The antibody covered a helical surface of FliS, a flagellar secretion chaperone from Nitrospirota, where leucines and isoleucines lay among charged and polar side chains. Every structure and binding effect described here was computed, not measured.

The target: MKNEAVTQYRENNIASASPEETVLMLYNGAIKFLRDALGEVGRNTENKIILIDKSLKIIEYLQSCLNMEKGGEIAHNLNDLYDYIMVQITRANFKNDATMINEVIRLLLPIRDAWAEICRKGSRKPSPLPYGGKSEEAQSTKKIAVSV

The starting antibody Fv: VH: DVQLQESGPSLVKPSQTLSLTCSVTGDAMRVFFWSWIRKFPGNRLEYMGYVDDLGNAYYNPSLKSRISITRDTSKNQYYLDLNSVTTEDTATYYCANESFTYWGQGTLVTVSA VL: DIVLTQSPATLSVTPGNSVSLSCRASQSVILFLHWYQQKSHESPRLLIKFVSILDSGIPSRFSGSGSGTDFTLSINSVETEDFGMYFCQQGLLFPDTFGGGTKLEIK

Folding the sequences together gives this model.
Amino acid sequence: MKNEAVTQYRENNIASASPEETVLMLYNGAIKFLRDALGEVGRNTENKIILIDKSLKIIEYLQSCLNMEKGGEIAHNLNDLYDYIMVQITRANFKNDATMINEVIRLLLPIRDAWAEICRKGSRKPSPLPYGGKSEEAQSTKKIAVSV
Amino acid sequence: DVQLQESGPSLVKPSQTLSLTCSVTGDAMRVFFWSWIRKFPGNRLEYMGYVDDLGNAYYNPSLKSRISITRDTSKNQYYLDLNSVTTEDTATYYCANESFTYWGQGTLVTVSA
Amino acid sequence: DIVLTQSPATLSVTPGNSVSLSCRASQSVILFLHWYQQKSHESPRLLIKFVSILDSGIPSRFSGSGSGTDFTLSINSVETEDFGMYFCQQGLLFPDTFGGGTKLEIK
């Protein structure tokens, strides 16, 4: 049970969400955990670390779900971004630096907005989505939920 | 849709404080960070800074102690104060959301004696 | 600060021809390289986000490419409405920075 943050977030938002809506929900969750962690900087370091780790776990899950074979260049770019973001989250946590936490949120928001646009339009057909090959993604999601 | 509109004076004297307001209408839930950008004569764009939805502000080091960005979420308004202006601060000022997908119309501020 | 250098400063083109605009970053911006169009007396308009993704409502004659520090905006079959200023922008490292712009004008 390595992805408690993802499992907790999914259980709280179980509705019949599409794969794209699930990705959007995970972005929202990662951002929310980072924002909550900002509130703990200088107040409760242990809780800050827990919240940052939950966000980190969501980013790890998003990376693991990428369809690198069918997702094309977008999947590769997102994979590189997630590597970068995970490094920055780890640095922000070690330095206890609210500015660095906020900078990670600032990187995540435009990408989250792009996913929200996809969900609002329902435009799955003409765009190759980096998470479109769902058999492995769906399997991973089920494993995480069961293993909690 | 989200709409952003800048308002404030078009003429400010040197050494005074430039104060601008960004009003957000429409689906305000789509705007998370509120940025100020300015465009100088000669088409140079400068990112001035932003305020997040928790009220924390972050500024371009080039503007350091001269700049203040604040918000009033009850009014969906965001404010820019730039202190001790000089003629070099003459520019068109824009507000924008975090991804720069929504921009205000821009307001030209001239700093002149 | 990450410096973005755009070239050429001015590009004259006859409508119907294709053009490419260059943006070079002083260090890698991963995928946080975006392109904007600004016409006279208008606000900047996002064209391409994350190197190669067209923003909603942007015509398919626009495309973006590049990697590392070198990026290109391409316009296939320029139309009269395309004339104006084009800026690249990086959003990886605060403060965000913009290129100096390329003016696309009628030949």
């Amino acid at each position: 049970m390595k992805n408690e943050a993802v499992t907790q977030y999914r259980e709280n938002n179980i509705a019949s969400a599409s794969p794209e809506e699930t990705v959007l929900m995970l972005y929202n969750g990662a951002i929310k955990f980072l924002r909550d962690a900002l509130g703990e900087v200088g107040r409760n370091t242990e809780n800050k670390i827990i919240l940052i780790d939950k966000s980190l776990k969501i980013i790890e899950y998003l990376q693991s779900c990428l369809n690198m074979e069918k997702g094309g260049e977008i999947a590769h770019n997102l994979n590189d971004l997630y590597d970068y973001i995970m490094v920055q989250i780890t640095r922000a946590n070690f330095k206890n630096d609210a500015t660095m936490i906020n900078e990670v949120i600032r990187l995540l928001l435009p990408i989250r907005d792009a996913w929200a646009e996809i969900c609002r339009k329902g435009s799955r057909k003409p765009s190759p989505l980096p998470y479109g090959g769902k058999s492995e993604e769906a399997q991973s999601t089920k494993k995480i939920a069961v293993s909690v | 849709d989200v709409q952003l509109q800048e308002s404030g004076p078009s003429l400010v004297k040197p050494s005074q404080t430039l104060s601008l307001t960004c009003s957000v209408t429409g689906d305000a839930m789509r705007v998370f960070f509120w940025s100020w950008i300015r465009k100088f004569p000669g088409n140079r764009l400068e990112y001035m800074g932003y305020v997040d939805d928790l009220g924390n502000a972050y500024y371009n080091p080039s503007l350091k102690s001269r700049i203040s960005i604040t918000r009033d979420t009850s009014k969906n308004q965001y404010y820019l104060d730039l202190n001790s202006v000089t003629t070099e601060d003459t520019a068109t000022y824009y507000c924008a959301n975090e991804s720069f997908t929504y921009w205000g119309q821009g307001t030209l501020v001239t700093v002149s004696a | 600060d990450i410096v973005l250098t755009q070239s050429p400063a001015t590009l004259s083109v006859t409508p119907g021809n294709s053009v490419s605009l260059s943006c070079r970053a002083s260090q890698s911006v991963i995928l946080f390289l975006h392109w904007y169009q600004q016409k006279s007396h208008e606000s900047p308009r996002l064209l391409i986000k994350f190197v190669s993704i067209l923003d909603s409502g942007i015509p398919s004659r626009f495309s973006g490419s590049g990697s590392g520090t070198d990026f290109t905006l391409s316009i296939n079959s320029v139309e009269t409405e395309d004339f104006g200023m084009y800026f690249c922008q990086q959003g990886l490292l605060f403060p965000d920075t913009f290129g100096g712009g390329t003016k696309l004008e009628i030949k």

Numbering runs sequentially along each chain. Antibody residues are marked heavy-chain or light-chain, and unmarked residues belong to FliS. Each variant was made from, and compared with, the best design so far, called the baseline.

## Variant 1: heavy-chain 33, light-chain 92

With F to V at heavy-chain position 33 and L to W at light-chain position 92, the antibody was predicted to be a far weaker binder. The CDR-H1 phenylalanine had rested against I105, R106 and L109, and the CDR-L3 leucine against Y84 and L107. The variant could not be placed reliably on FliS. Valine may have left a gap, or tryptophan may have crowded its neighbours.

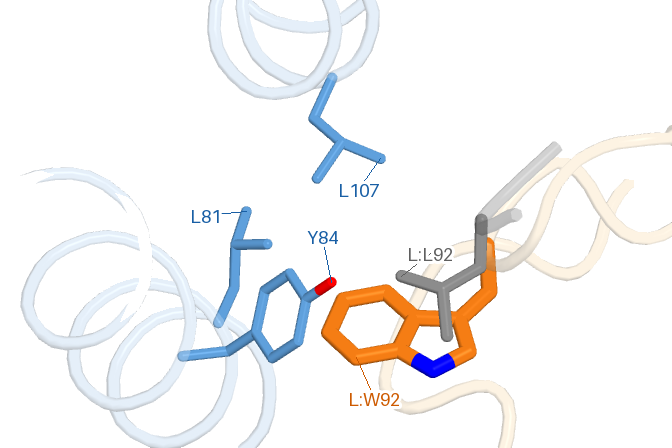
L to W at light-chain position 92, with the old side chain in gray, the new in orange, and target residues L81, Y84 and L107 in blue. Each close-up shows one of several predicted models, with close polar atoms joined by dashes; the text follows the consensus of the predictions, so the two can differ.

## Variant 2: light-chain 56

For S to N at light-chain position 56, the prediction was much looser binding. This CDR-L2 serine had only grazed E117, and the new complex was too uncertain to interpret. So slight a contact does not explain so large a loss.

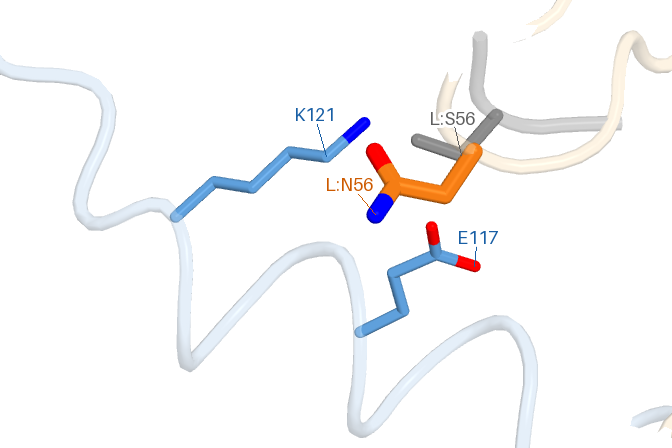
S to N at light-chain position 56, with target E117 and K121.

## Variant 3: light-chain 91 and 92

G to V at light-chain position 91 and L to F at light-chain position 92 together shifted modelled binding unfavorably. In CDR-L3, the glycine had brushed R106 and L107, while the leucine met Y84 and L107. Added bulk may have fitted poorly, though no dependable structure emerged to show it.

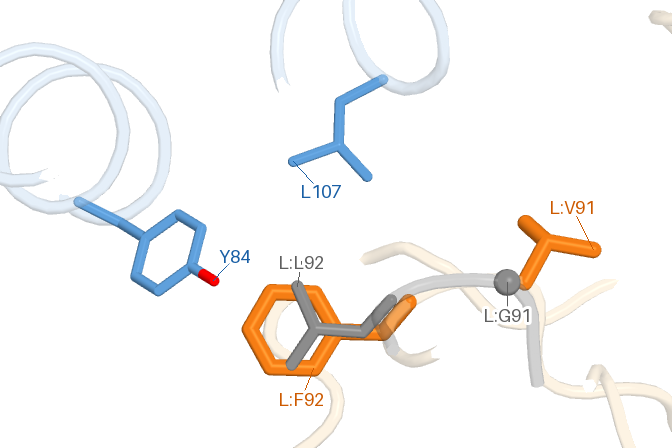
G to V at light-chain position 91 and L to F at 92, with target Y84 and L107.

## Variant 4: heavy-chain 50, light-chain 93

Y to E at heavy-chain position 50, with L to R at light-chain position 93, sharply diminished predicted affinity. The CDR-H2 tyrosine had hydrogen-bonded to N102 and E103 and leaned against R106, whereas the CDR-L3 leucine only skimmed Y84 and R106. The new arrangement was unclear, but glutamate could have repelled E103, and arginine could have repelled R106.

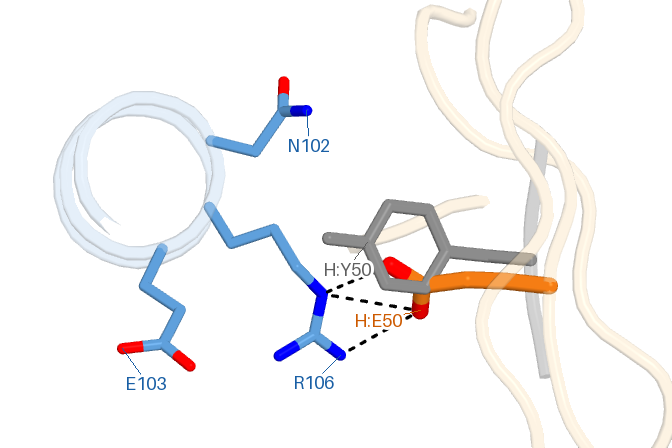
Y to E at heavy-chain position 50, with target N102, E103 and R106.

## Variant 5: light-chain 56

After S to W at light-chain position 56, computed affinity fell below the baseline. Serine's faint contact with E117 offered no explanation, and tryptophan's contacts could not be established. With asparagine also disfavored, this position may prefer a small side chain.

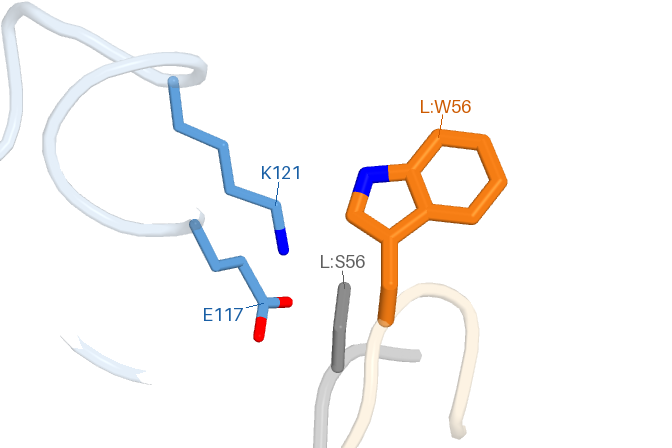
S to W at light-chain position 56, with target E117 and K121.

## Variant 6: heavy-chain 32

The variant with F to S at heavy-chain position 32 was expected to keep roughly the baseline's affinity. The CDR-H1 ring had touched R35, I105 and L109, while serine reached only L109. Heavy-chain Y50 and light-chain F94 also lost their contacts with E103. The ring appeared dispensable, but the substitution was not kept.

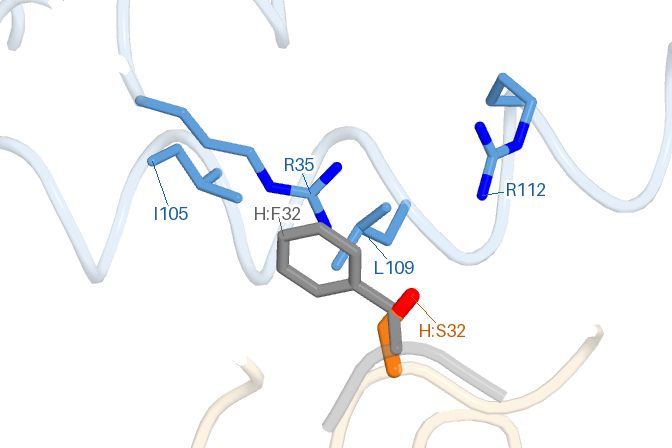
F to S at heavy-chain position 32, with target R35, I105 and L109.

## Variant 7: heavy-chain 98

E to S at heavy-chain position 98 was predicted to give about as good a binder as the baseline. It removed a CDR-H3 negative charge near D113, leaving a serine just within reach of P110 and D113. The backbones of light-chain G91 and L92 gained hydrogen bonds to R106, but contacts with T99 and E103 were lost. These effects may have cancelled, and the baseline stayed unchanged.

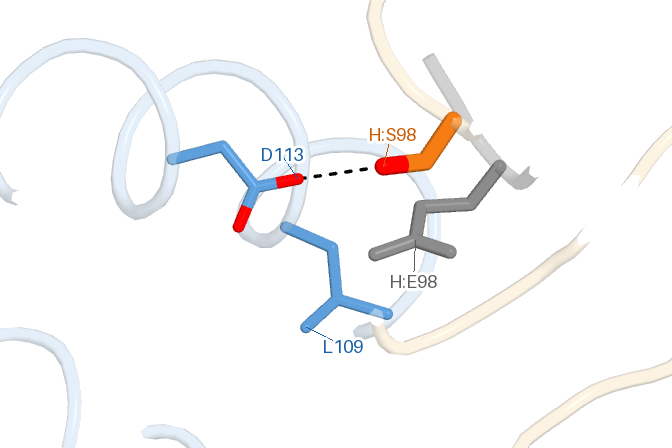
E to S at heavy-chain position 98, with target L109 and D113.

## Variant 8: heavy-chain 32, light-chain 56

F to W at heavy-chain position 32, plus S to R at light-chain position 56, gave looser predicted binding. The phenylalanine had lain against R35, I105 and L109, and the serine near E117. No trustworthy model showed what replaced those contacts. Both side chains grew, and either could have been responsible.

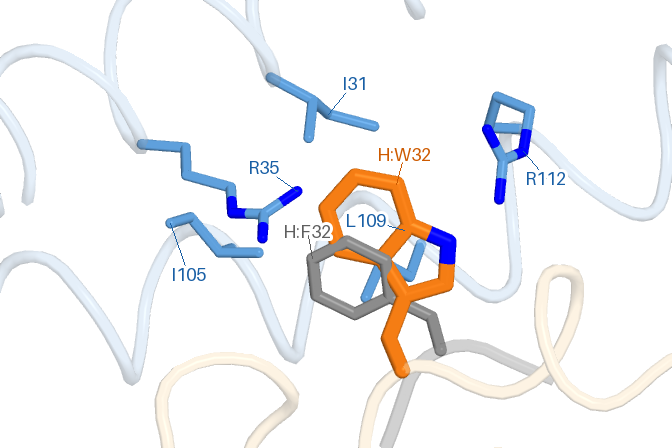
F to W at heavy-chain position 32, with target R35, I105 and L109.

## Variant 9: light-chain 31 and 49

Placing L to Q at light-chain position 31 and K to Y at light-chain position 49 in the baseline shifted computed binding strongly for the worse. The CDR-L1 leucine had touched N77, and the framework lysine had formed a salt bridge with E117. Tyrosine cannot supply that charge, but with the new geometry uncertain, neither substitution could be singled out.

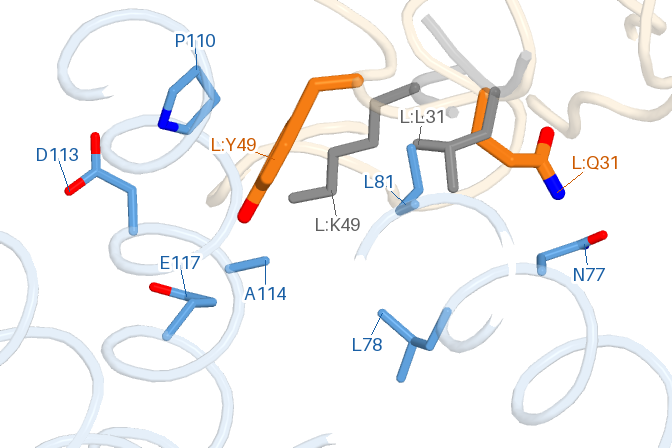
L to Q at light-chain position 31 and K to Y at 49, with target residues including N77 and E117.

## Variant 10: heavy-chain 32 and 58

F to L at heavy-chain position 32, with Y to N at heavy-chain position 58, greatly enhanced predicted affinity. Leucine kept the contacts with R35 and L109 but released I105. In CDR-H2, tyrosine had touched T99 and N102; asparagine retained T99 and hydrogen-bonded to E103, a natural partner for its amide.

Heavy-chain D52 replaced heavy-chain Y50 as the hydrogen-bond partner of N102, light-chain I30 reached N77, and heavy-chain S99 left P110. A better polar fit may have helped, although neither substitution was tested alone. Both entered the baseline.

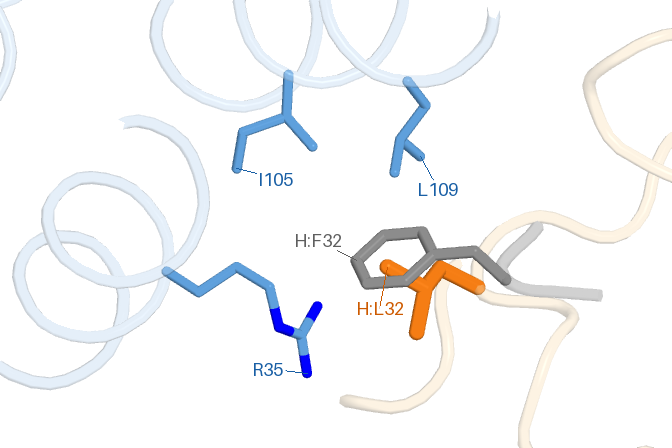
F to L at heavy-chain position 32, with target R35, I105 and L109.

## Variant 11: light-chain 96

With D to S at light-chain position 96, computed affinity improved over the baseline. The CDR-L3 aspartate had formed a salt bridge with R106, whereas serine made no lasting contact with FliS. Instead, R106 hydrogen-bonded to the backbones of light-chain G91 and L92. Backbone carbonyls may have satisfied the arginine without the cost of stripping water from an aspartate. The serine was carried forward.

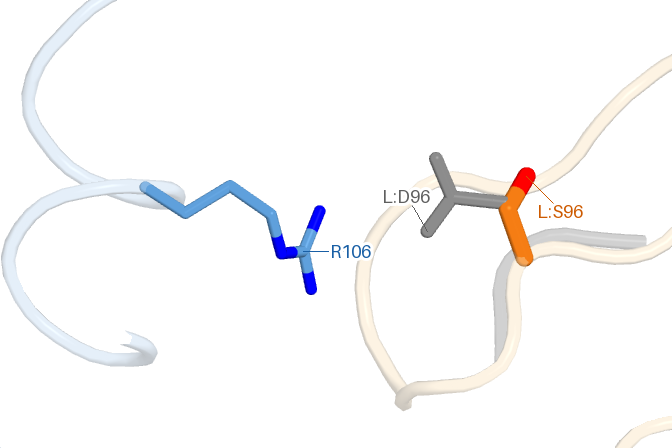
D to S at light-chain position 96, with target R106.

## Variant 12: heavy-chain 53, light-chain 91

The variant combining D to K at heavy-chain position 53 and G to T at light-chain position 91 was expected to lose affinity. The CDR-H2 aspartate's salt bridge with R35 disappeared, and lysine found no stable partner. Threonine preserved the backbone hydrogen bond to R106. Charge reversal beside R35 seemed the likelier cause, though a cost from threonine remained possible.

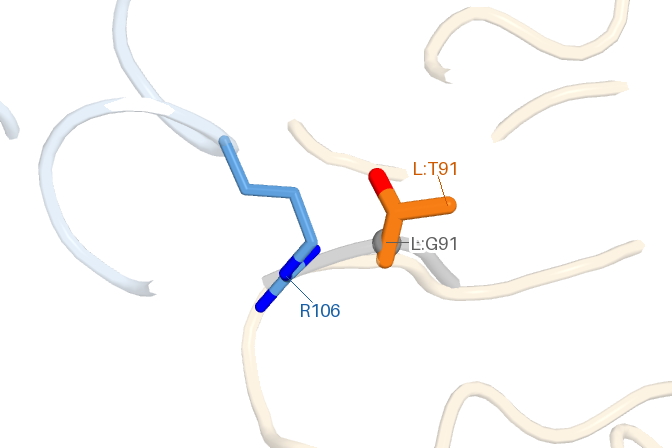
G to T at light-chain position 91, with target R106.

## Variant 13: heavy-chain 33, light-chain 50

F to Y at heavy-chain position 33 and F to L at light-chain position 50 were predicted to make a stronger binder. Tyrosine preserved the ring's contacts with N102, I105, R106 and L109 and added a hydrogen bond to N102. In CDR-L2, leucine covered P110 and I111, as phenylalanine had. Heavy-chain Y50 and D52 settled against N102 and heavy-chain N56 against A98, while light-chain L92 lost its backbone bond to R106. Both substitutions were kept.

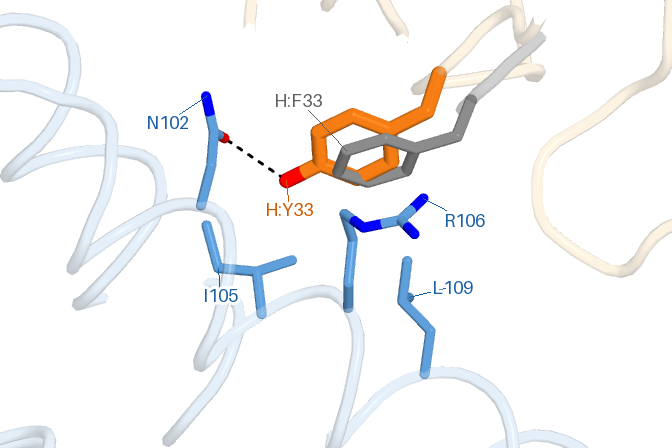
F to Y at heavy-chain position 33, with target N102, I105, R106 and L109.

## Variant 14: heavy-chain 33

Y to F at heavy-chain position 33 left predicted affinity essentially intact. The hydrogen bond to N102 vanished, the ring held its other contacts, and light-chain L92 regained its backbone bond to R106. This suggested that the previous gain owed more to light-chain L50 than to the hydroxyl. The baseline retained tyrosine.

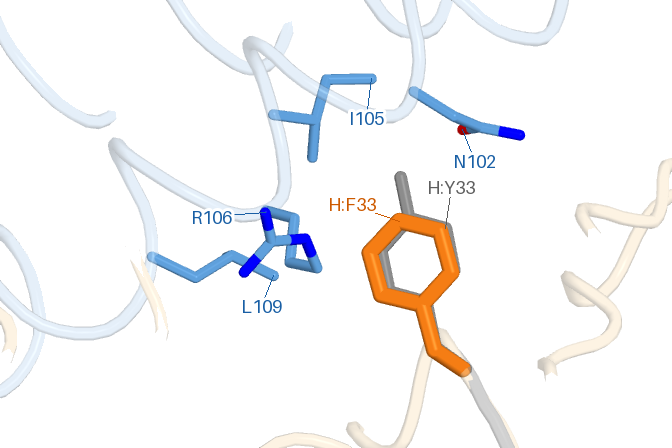
Y to F at heavy-chain position 33, with target N102, I105, R106 and L109.

## Variant 15: light-chain 31

After L to I at light-chain position 31, computed affinity stayed near the baseline. Leucine had touched I74 and N77, while isoleucine, which branches closer to the backbone, reached only N77. Light-chain K49 recovered its salt bridge with E117, perhaps compensating. Leucine remained in the baseline.

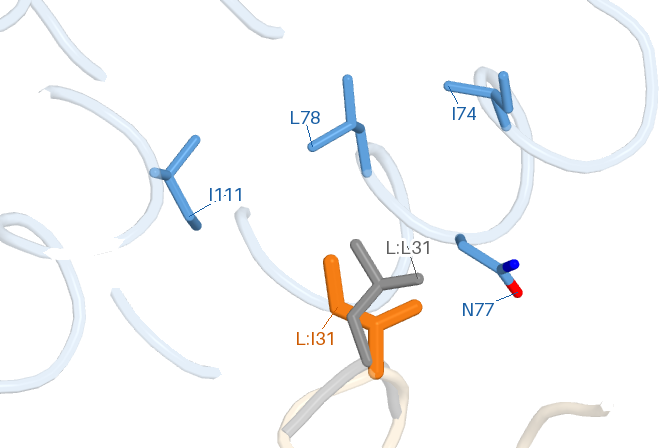
L to I at light-chain position 31, with target I74, N77, L78 and I111.

## What this surface wants

Variant 13 was the best design overall, predicted to bind far more strongly than the start through a confidently modelled interface. It carried heavy-chain L32, Y33 and N58 and light-chain L50 and S96.

Its sequence: VH: DVQLQESGPSLVKPSQTLSLTCSVTGDAMRVLYWSWIRKFPGNRLEYMGYVDDLGNANYNPSLKSRISITRDTSKNQYYLDLNSVTTEDTATYYCANESFTYWGQGTLVTVSA VL: DIVLTQSPATLSVTPGNSVSLSCRASQSVILFLHWYQQKSHESPRLLIKLVSILDSGIPSRFSGSGSGTDFTLSINSVETEDFGMYFCQQGLLFPSTFGGGTKLEIK

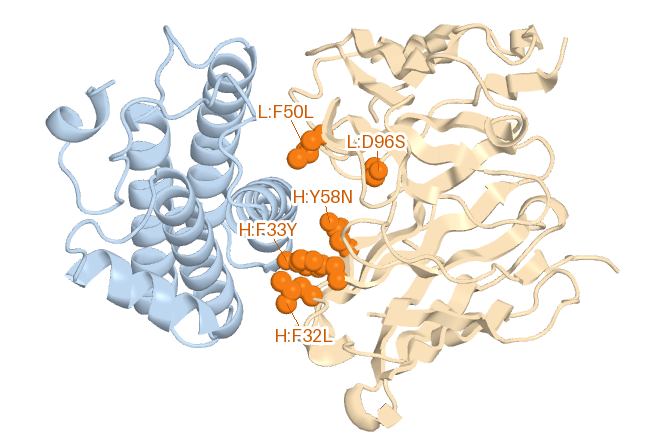
The final complex, with FliS in pale blue, the antibody in pale orange, and side chains that differ from the start as orange spheres.

The predictions favored an aromatic ring, F or Y, at heavy-chain position 33 against I105, R106 and L109, while heavy-chain position 32 did not need one. Hydrophobic light-chain F32, L50 and L92 covered the patch formed by L81, Y84, L107, P110 and I111. Around N102 and E103, the favored design offered hydrogen bonds from heavy-chain Y50, D52 and N58. The two target arginines appeared to want different partners: R35 an acid at heavy-chain position 53, and R106 the CDR-L3 backbone, with neutral serine at light-chain position 96.

The predictions argued against enlarging light-chain S56. Less certainly, because these substitutions came in pairs, they also discouraged shrinking the ring at heavy-chain position 33, adding bulk at light-chain positions 91 and 92, removing the charge of light-chain K49, and placing like charges beside R35, E103 or R106.